Side-chain replacements in a minibinder for a pH-inducible stress response protein

The target is the pH-inducible protein involved in stress response (putative kinase) from Gammaproteobacteria.

Target sequence, possibly a single domain of the protein: MAVSAKHDEFNHWWATEGDWVEEPNYRRNGMSGVQCVERNGKKLYVKRMTHHLFHSVRYPFGRPTIVREVAVIKELERAGVIVPKIVFGEAVKIEGEWRGNAVAGD

Starting minibinder sequence: QLEKLRAKFYASLSDVSEAKNDPGALEFLFVVALETVVAFSKGLSPEERKEIKEKAAEVLKKAFADLNPELLEKVAKDFLKSN

In silico complex, binder last:
């Protein structure tokens, strides 16, 4: 049976295993880290995080900091700044835990 | 190395978000984020790099304005003067 389409792409990237280029950092009951994986001959950088929330007017109940990070990178790209291209960037709440996953290429 | 620069960039954006109660840490990490963004542009002309610095500073300052907008405005301004 198919998992909800809402989470299918997130779950795909969340299950991805690669080499840690930034070892996991565990603090405030959460984790974050960056892996390097290879897809179709290209290196991708997969950031994974849990729990670390920021609060704002748009997100008064909080969202993982990766949401802000992805937005910043996209705004830099729109401004003509050379930055890694975002392939995927989402935050989902699964079993009461906020999870964030961002994938960037060259 | 480019792989390490990319990882440092991601880490700096996350670290800035978590430094809201420490102005010294916030200043340092914000500068690191700016420097890593500019490093992606090292193949550009001095004029293009100046434009990139200005755009990056404005984007990052706005993105983190909820933390300490007065400090970040000052840090961005000082960063642009240090060409």
């Amino acid at each position: 049976m198919a998992v909800s389409a809402k989470h299918d792409e997130f779950n795909h990237w969340w299950a991805t295993e690669g080499d840690w280029v930034e070892e996991p950092n565990y603090r405030r009951n959460g984790m974050s880290g960056v892996q390097c994986v290879e897809r179709n001959g290209k290196k991708l950088y997969v950031k994974r995080m849990t729990h670390h929330l920021f609060h704002s007017v748009r997100y008064p109940f909080g969202r993982p900091t990766i949401v802000r990070e992805v937005a910043v990178i996209k705004e830099l790209e729109r401004a003509g700044v050379i930055v890694p291209k975002i392939v995927f960037g989402e935050a989902v709440k699964i079993e009461g835990e906020w999870r964030g996953n961002a994938v960037a290429g060259d | 190395q480019l792989e390490k620069l990319r990882a440092k960039f991601y880490a700096s954006l996350s670290d800035v978000s978590e430094a809201k109660n420490d102005p010294g840490a916030l200043e340092f990490l914000f500068v690191v984020a700016l420097e890593t963004v500019v490093a992606f542009s090292k193949g550009l002309s001095p004029e293009e790099r100046k434009e990139i610095k200005e755009k990056a500073a404005e984007v990052l300052k706005k993105a983190f304005a909820d933390l300490n907008p007065e400090l970040l405005e000052k840090v961005a301004k000082d960063f642009l003067k240090s060409n």

Nothing here has been measured: every structure and every effect on binding is a computed prediction.

Trial 1 makes F9A and D66R in the starting binder, and predicted binding is much weaker. Originally F9, in helix 1, rests against target I73, and D66, in helix 3, forms a salt bridge with target R68. The variant cannot be placed reliably on the target. Alanine removes most of a hydrophobic side chain and arginine brings like charges together, so either could be responsible. The starting design remains the current lead.

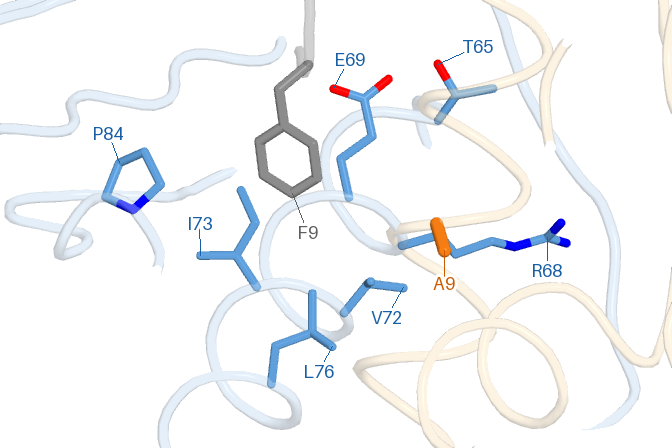
F9A laid onto the earlier pose, with the old side chain in gray, the new one in orange and target residues including V72, I73 and L76 in blue. Throughout, dashed lines are the polar contacts of just the one model drawn; the text goes by what most predictions agree on, which may be fewer bonds.

Trial 2 combines F9I with K55I and is predicted to bind far worse. Besides changing the residue against target I73, it removes a helix 3 lysine that touches target A79 and hydrogen bonds to its backbone. An isoleucine side chain cannot make that bond, but no dependable complex emerges to show which replacement matters. Neither is kept.

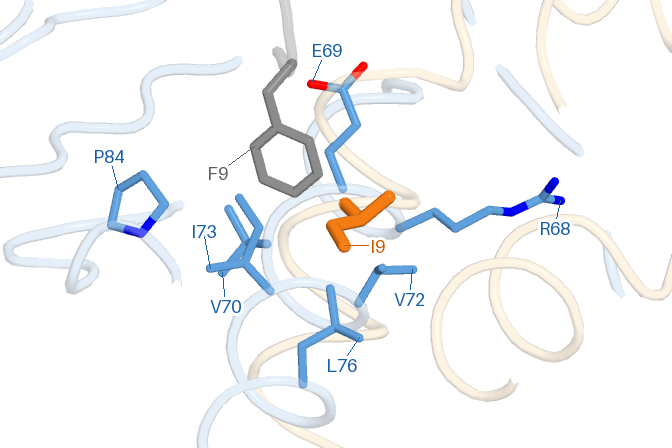
F9I laid onto the earlier pose, near target V72, I73, L76 and P84.

Trial 3, L2F with L60A, is computed to be strongly unfavorable. Binder L2 only grazes target D106, and L60 only grazes target V72 and L76, yet the variant has no well-defined binding position. Such light contacts do not explain the result; the leucines may help support the binder's own fold. Both stay.

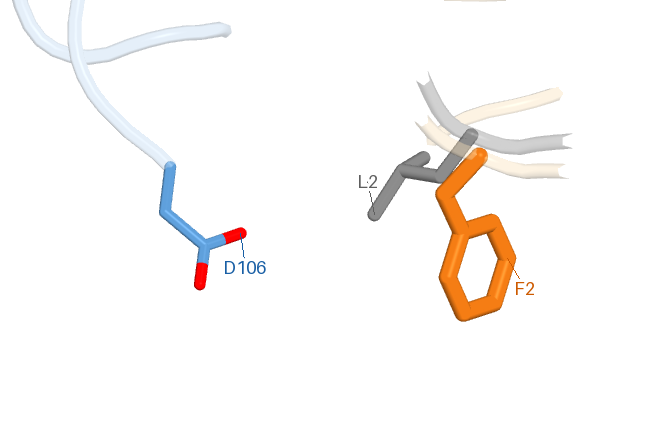
L2F beside target D106.

Trial 4 introduces E3S and R6Q, and the pair is predicted to strengthen binding. Near the start of helix 1, E3 forms a salt bridge with target K43, and R6 with target D106. Both bridges go, while S3 lies against target V21 and Y45, and Q6 keeps the contacts with target Y45 and P84. Binder A7 now reaches target V34, and binder Y10 shifts its packing from target A104 to K47 and A102, although binder K55 loses its hydrogen bond. Smaller, neutral side chains may let the helix settle better, but neither can be credited separately. This becomes the current lead.

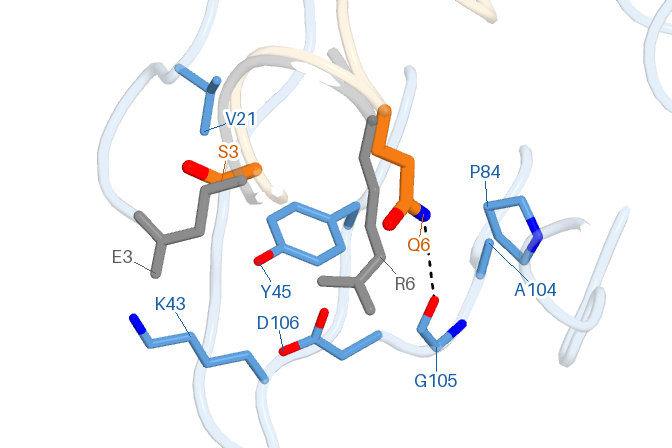
E3S and R6Q with target V21, K43, Y45, P84 and D106.

Trial 5 makes E18Q, and the predicted effect is positive. The helix 1 glutamate pairs with target R27 and R28, whereas the glutamine lies against target T65. Binder S17 also meets T65, and binder A56 meets target V81. Since the side chain hardly changes in size, losing the charge plausibly frees it from the arginines and allows a closer fit around T65. E18Q is carried forward.

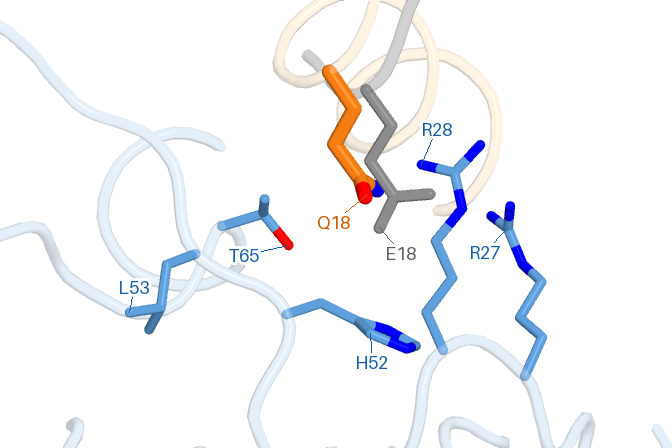
E18Q among target R27, R28, L53 and T65.

Trial 6 pairs A7M with I52F and is predicted to weaken binding greatly. In helix 1, M7 adds target V21 to the existing contact with V34, and in helix 3, F52 stays on target V81. However, binder S3 leaves target V21, and Q6 loses both target Y45 and a hydrogen bond to the backbone of target G105. The added bulk may displace the start of helix 1. The current lead is unchanged.

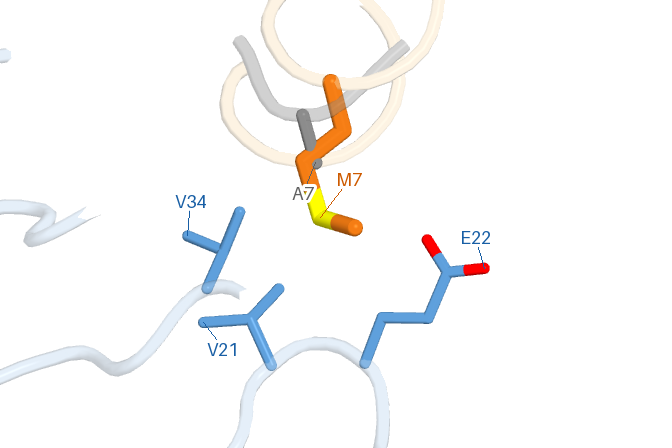
A7M near target V21, E22 and V34.

Trial 7 brings in Y10M and I52N, and predicted binding is stronger. Binder Y10 touches target K47, E69, I73 and A102; the slimmer, flexible methionine retains K47 and I73. Binder N52 preserves the contact with target V81 and adds I82, hydrogen bonding to its backbone. An amide suits a loop with accessible backbone groups, which may be part of the benefit, though the replacements are not separated here. Binder Q18 also gains a hydrogen bond to the backbone of target L53, while binder S14 and S41 reach target E69 and I82, respectively. Both replacements join the current lead.

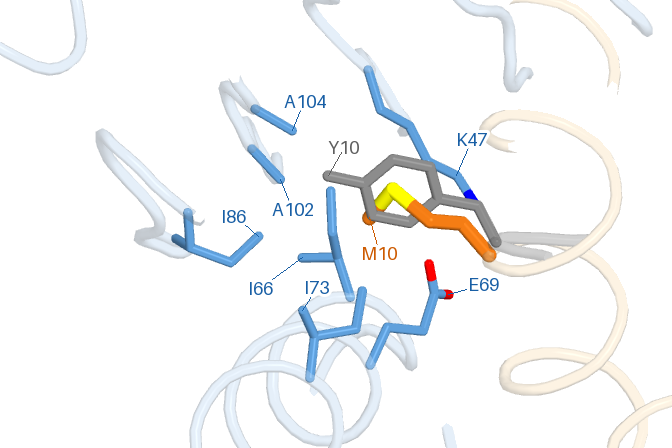
Y10M with target K47, E69, I73 and A102.

Trial 8, F9I with S17A, is predicted to bind much worse. Binder F9 now spans target I73 and L76, and isoleucine exchanges L76 for P84. A17 all but loses the serine's contact with target T65, and neighboring Q18 no longer bonds to target L53. A side chain branched next to the backbone may fit position 9 poorly, or the T65 patch may loosen. The pair is dropped.

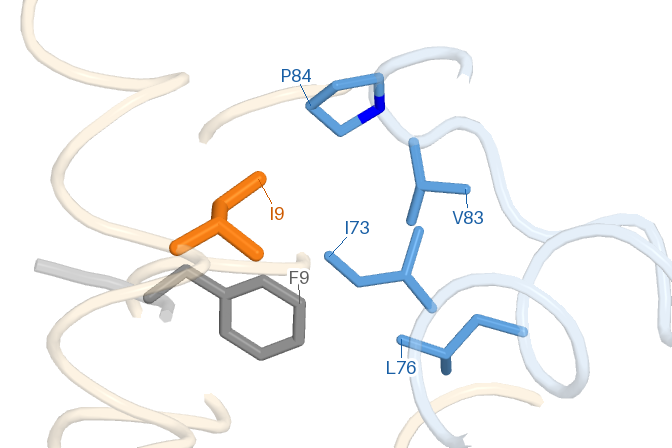
F9I against target I73, L76, V83 and P84.

Trial 9 makes M10V and L13Y, with a large negative predicted effect. V10 keeps target K47, adding a hydrogen bond through its backbone, and Y13 keeps target E69 and V72, but both helix 1 positions lose target I73. Binder S14 also loses its hydrogen bond to target T65. Poorer coverage of the hydrophobic I73 is a likely cause, and neither replacement is retained.

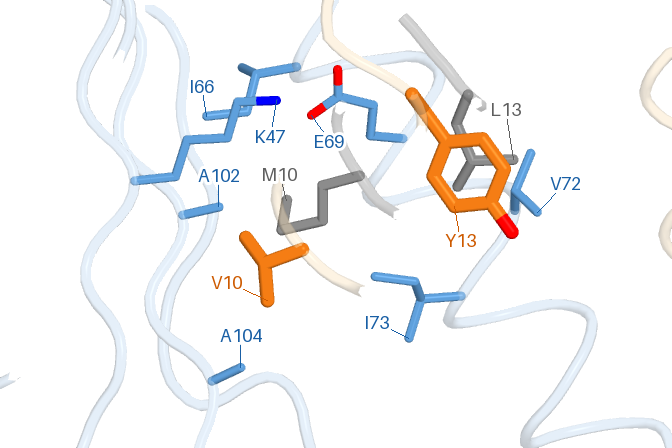
M10V and L13Y around target K47, E69, V72 and I73.

Trial 10 combines N52F and V59Y, and predicted binding is far weaker. In the current lead, N52 bonds to the backbone of target I82, and V59 sits against target E75 and L76. The variant's placement is too uncertain to assign contacts. Phenylalanine cannot supply the side-chain hydrogen bond, and the aromatic rings may crowd this face of helix 3. The current lead stands.

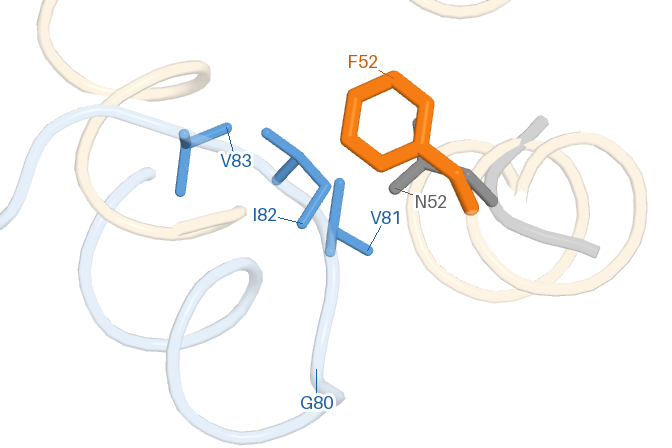
N52F laid onto the earlier pose, beside target G80, V81, I82 and V83.

Trial 11, L13G alone, is computed to be highly unfavorable. The leucine covers target E69, V72 and I73, and with glycine no reliable bound arrangement is found. Glycine removes the hydrophobic side chain and also tends to destabilize helices, so both packing and helix 1 itself may suffer. L13 stays.

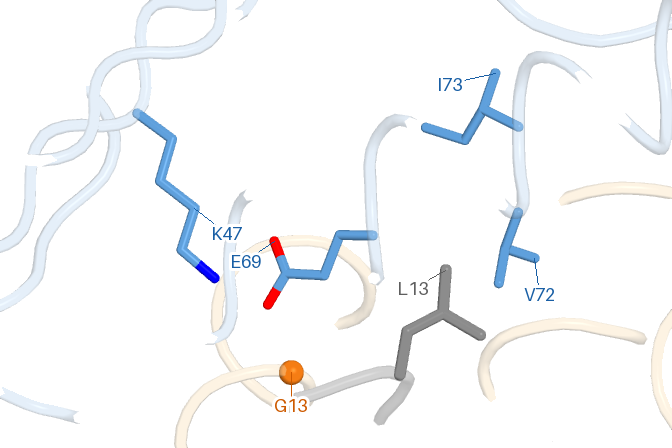
L13G facing target K47, E69, V72 and I73.

Trial 12 introduces F9W and F64K and is predicted to weaken binding severely. Binder F9 lies on target I73 and L76, and F64, in helix 3, on target R68 and V72. The variant gives no trustworthy complex. Tryptophan may be too large, while lysine puts a positive charge near R68 in place of a hydrophobic ring. Their shares of the loss are unknown, and both are discarded.

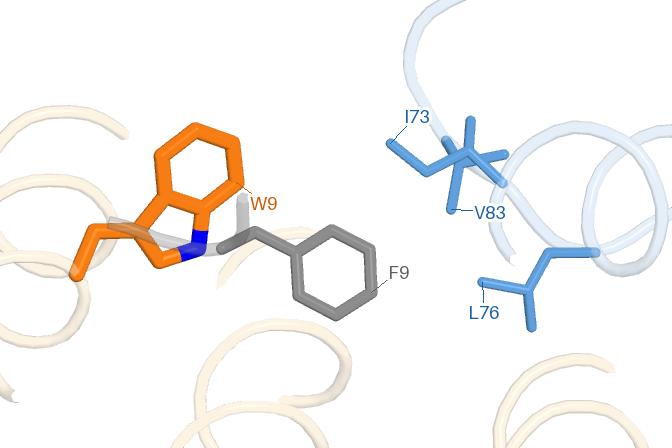
F9W laid onto the earlier pose, with target I73, L76 and V83.

Trial 13 makes F9L, and predicted binding is essentially unchanged. Leucine holds target I73 but releases L76, which binder V37 picks up from helix 2. Binder M10 gains target E69 and A102, while the Q18 hydrogen bond and some packing around target I82 disappear. Position 9 therefore seems not to require an aromatic ring. With no clear gain, the current lead keeps F9.

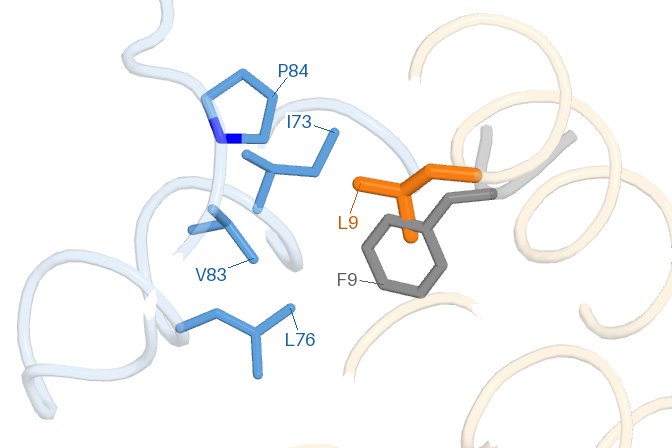
F9L near target I73, L76, V83 and P84.

Trial 14, S14Y, is predicted to bind far worse. The helix 1 serine hydrogen bonds to target T65 and touches E69. Tyrosine reaches target R27, M49, H52 and T65, but the hydrogen bond goes, and binder S17 and Q18 both come away from T65. The ring probably wedges apart a close-fitting patch, despite touching more of the target itself. S14 is retained.

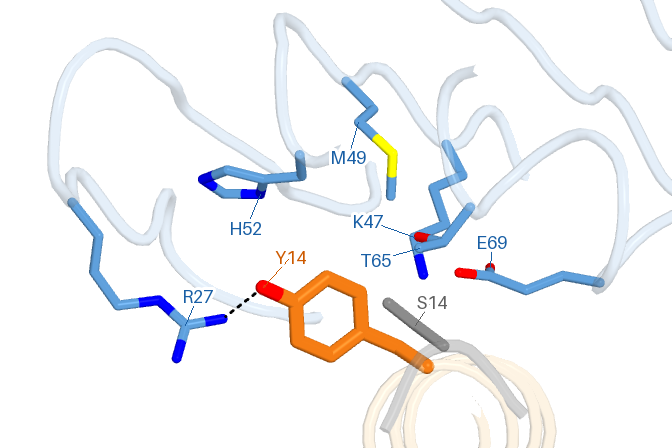
S14Y among target R27, M49, H52, T65 and E69.

Trial 15 makes D66Q, and the predicted effect is strongly negative. The aspartate's salt bridge with target R68 gives way to glancing contacts with target S56, V57 and R68. Binder S41 also loses target I82, and L60 loses target L76. This lone replacement suggests that the charge pair helps anchor helix 3, in keeping with the result for the variant containing D66R. The aspartate stays.

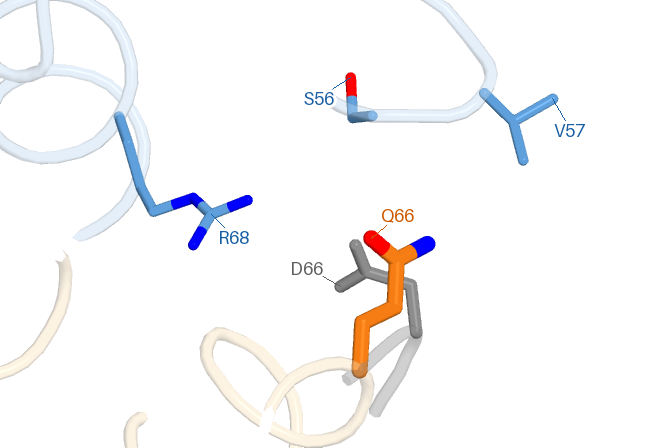
D66Q beside target S56, V57 and R68.

Trial 16 pairs S3F with N52L and is computed to be about neutral. F3 retains target V21 and Y45 and extends to C36 and K43. L52 still touches target I82 but gives up the hydrogen bond and target V81, and binder A7 leaves target V34. A gain at one site could be offsetting a loss at the other, or both could matter little. Neither is adopted.

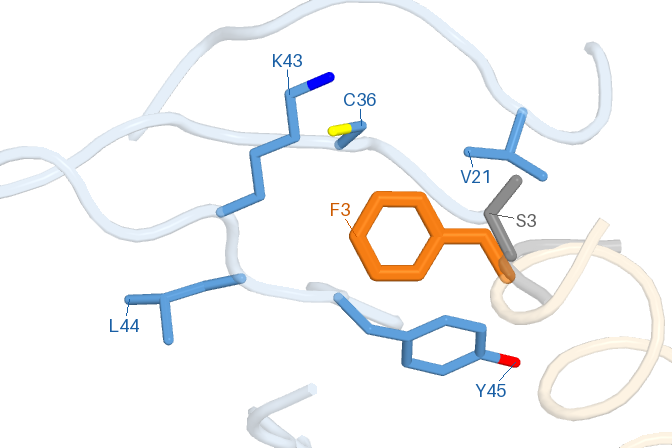
S3F with target V21, C36, K43 and Y45.

Trial 17, Q6V with V37M, is predicted to bind about as well as the current lead. V6 touches target Y45 and P84, as glutamine does. In helix 2, M37 turns marginal contacts into packing against target L76 and V83, but binder F9 loses L76 and M10 loses target I73. The hydrophobic packing appears merely redistributed, and the pair is not carried forward.

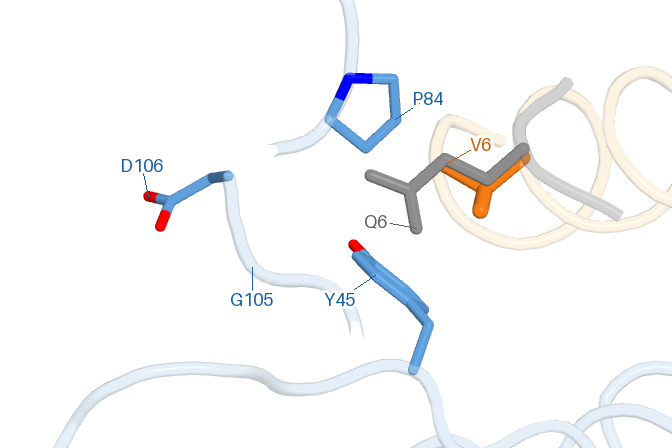
Q6V near target Y45, P84, G105 and D106.

Trial 18 combines M10V with V59S, and predicted binding is much weaker. V10 again keeps target K47 and loses I73, while S59 keeps target L76 and loses E75. Binder S17 leaves target T65, and the Q18 hydrogen bond breaks. Both smaller side chains probably cover the target helix less well, although M10V is never tested alone. The current lead holds.

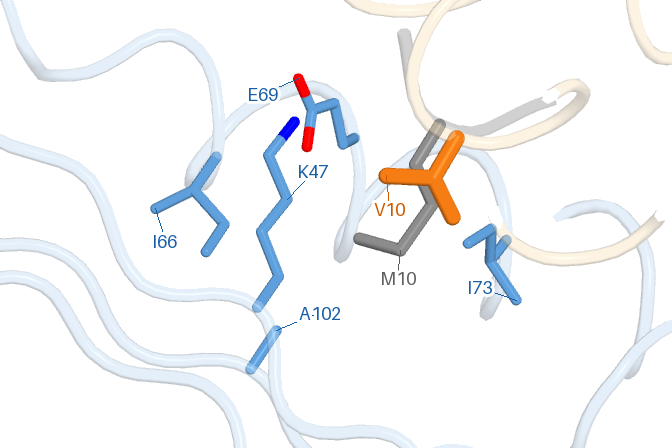
M10V with target K47, E69, I73 and A102.

Trial 19 makes N52M, which is predicted to weaken binding. Methionine touches target G80 and V81 but loses I82, including the backbone hydrogen bond. Farther along helix 3, L60 and A63 come away from target L76 and V72. This supports a contribution from asparagine's hold on I82, though the neutral result with S3F and N52L suggests that the bond can be spared in some settings. N52 stays.

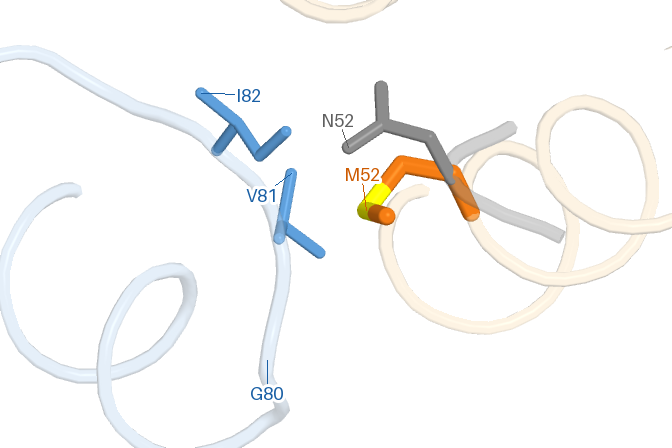
N52M beside target G80, V81 and I82.

The best design overall comes from trial 7. It carries E3S, R6Q, Y10M, E18Q and I52N, has a confidently modelled interface and is predicted to bind far better than the start.

Final sequence: QLSKLQAKFMASLSDVSQAKNDPGALEFLFVVALETVVAFSKGLSPEERKENKEKAAEVLKKAFADLNPELLEKVAKDFLKSN

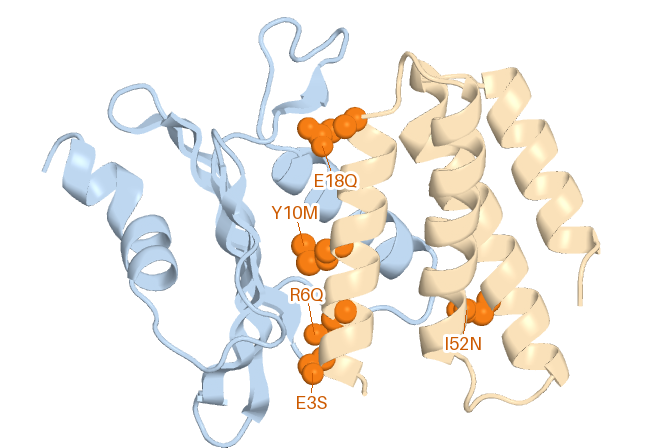
The final complex, with the target in pale blue, the binder in pale orange and the side chains changed from the start as orange spheres.

The predictions favor a binder that covers target V72, I73 and L76 with well-fitted hydrophobic side chains. On helix 1, that means leucine at 13, phenylalanine or leucine at 9, and methionine at 10. On helix 3, it means V59, L60 and F64, although the evidence for these and for M10 comes only from paired replacements.

Around that core, they favor a small hydrogen-bonding residue at binder position 14 for target T65, neutral glutamine at 18 for target T65 and L53, asparagine at 52 for the backbone of target I82, and aspartate at 66 for target R68. Binder positions 3 and 6, facing target Y45, accept uncharged residues of varied shape. Salt bridges thus need judging individually: those from 3, 6 and 18 are dispensable in the models, whereas the one from 66 appears important.

The clearest things to avoid, by these predictions, are glycine at 13, a bulky ring at 14, loss of the negative charge at 66 and, less severely, methionine at 52. Paired trials also cast doubt on alanine, isoleucine or tryptophan at 9, valine at 10, phenylalanine at 52, and serine or tyrosine at 59.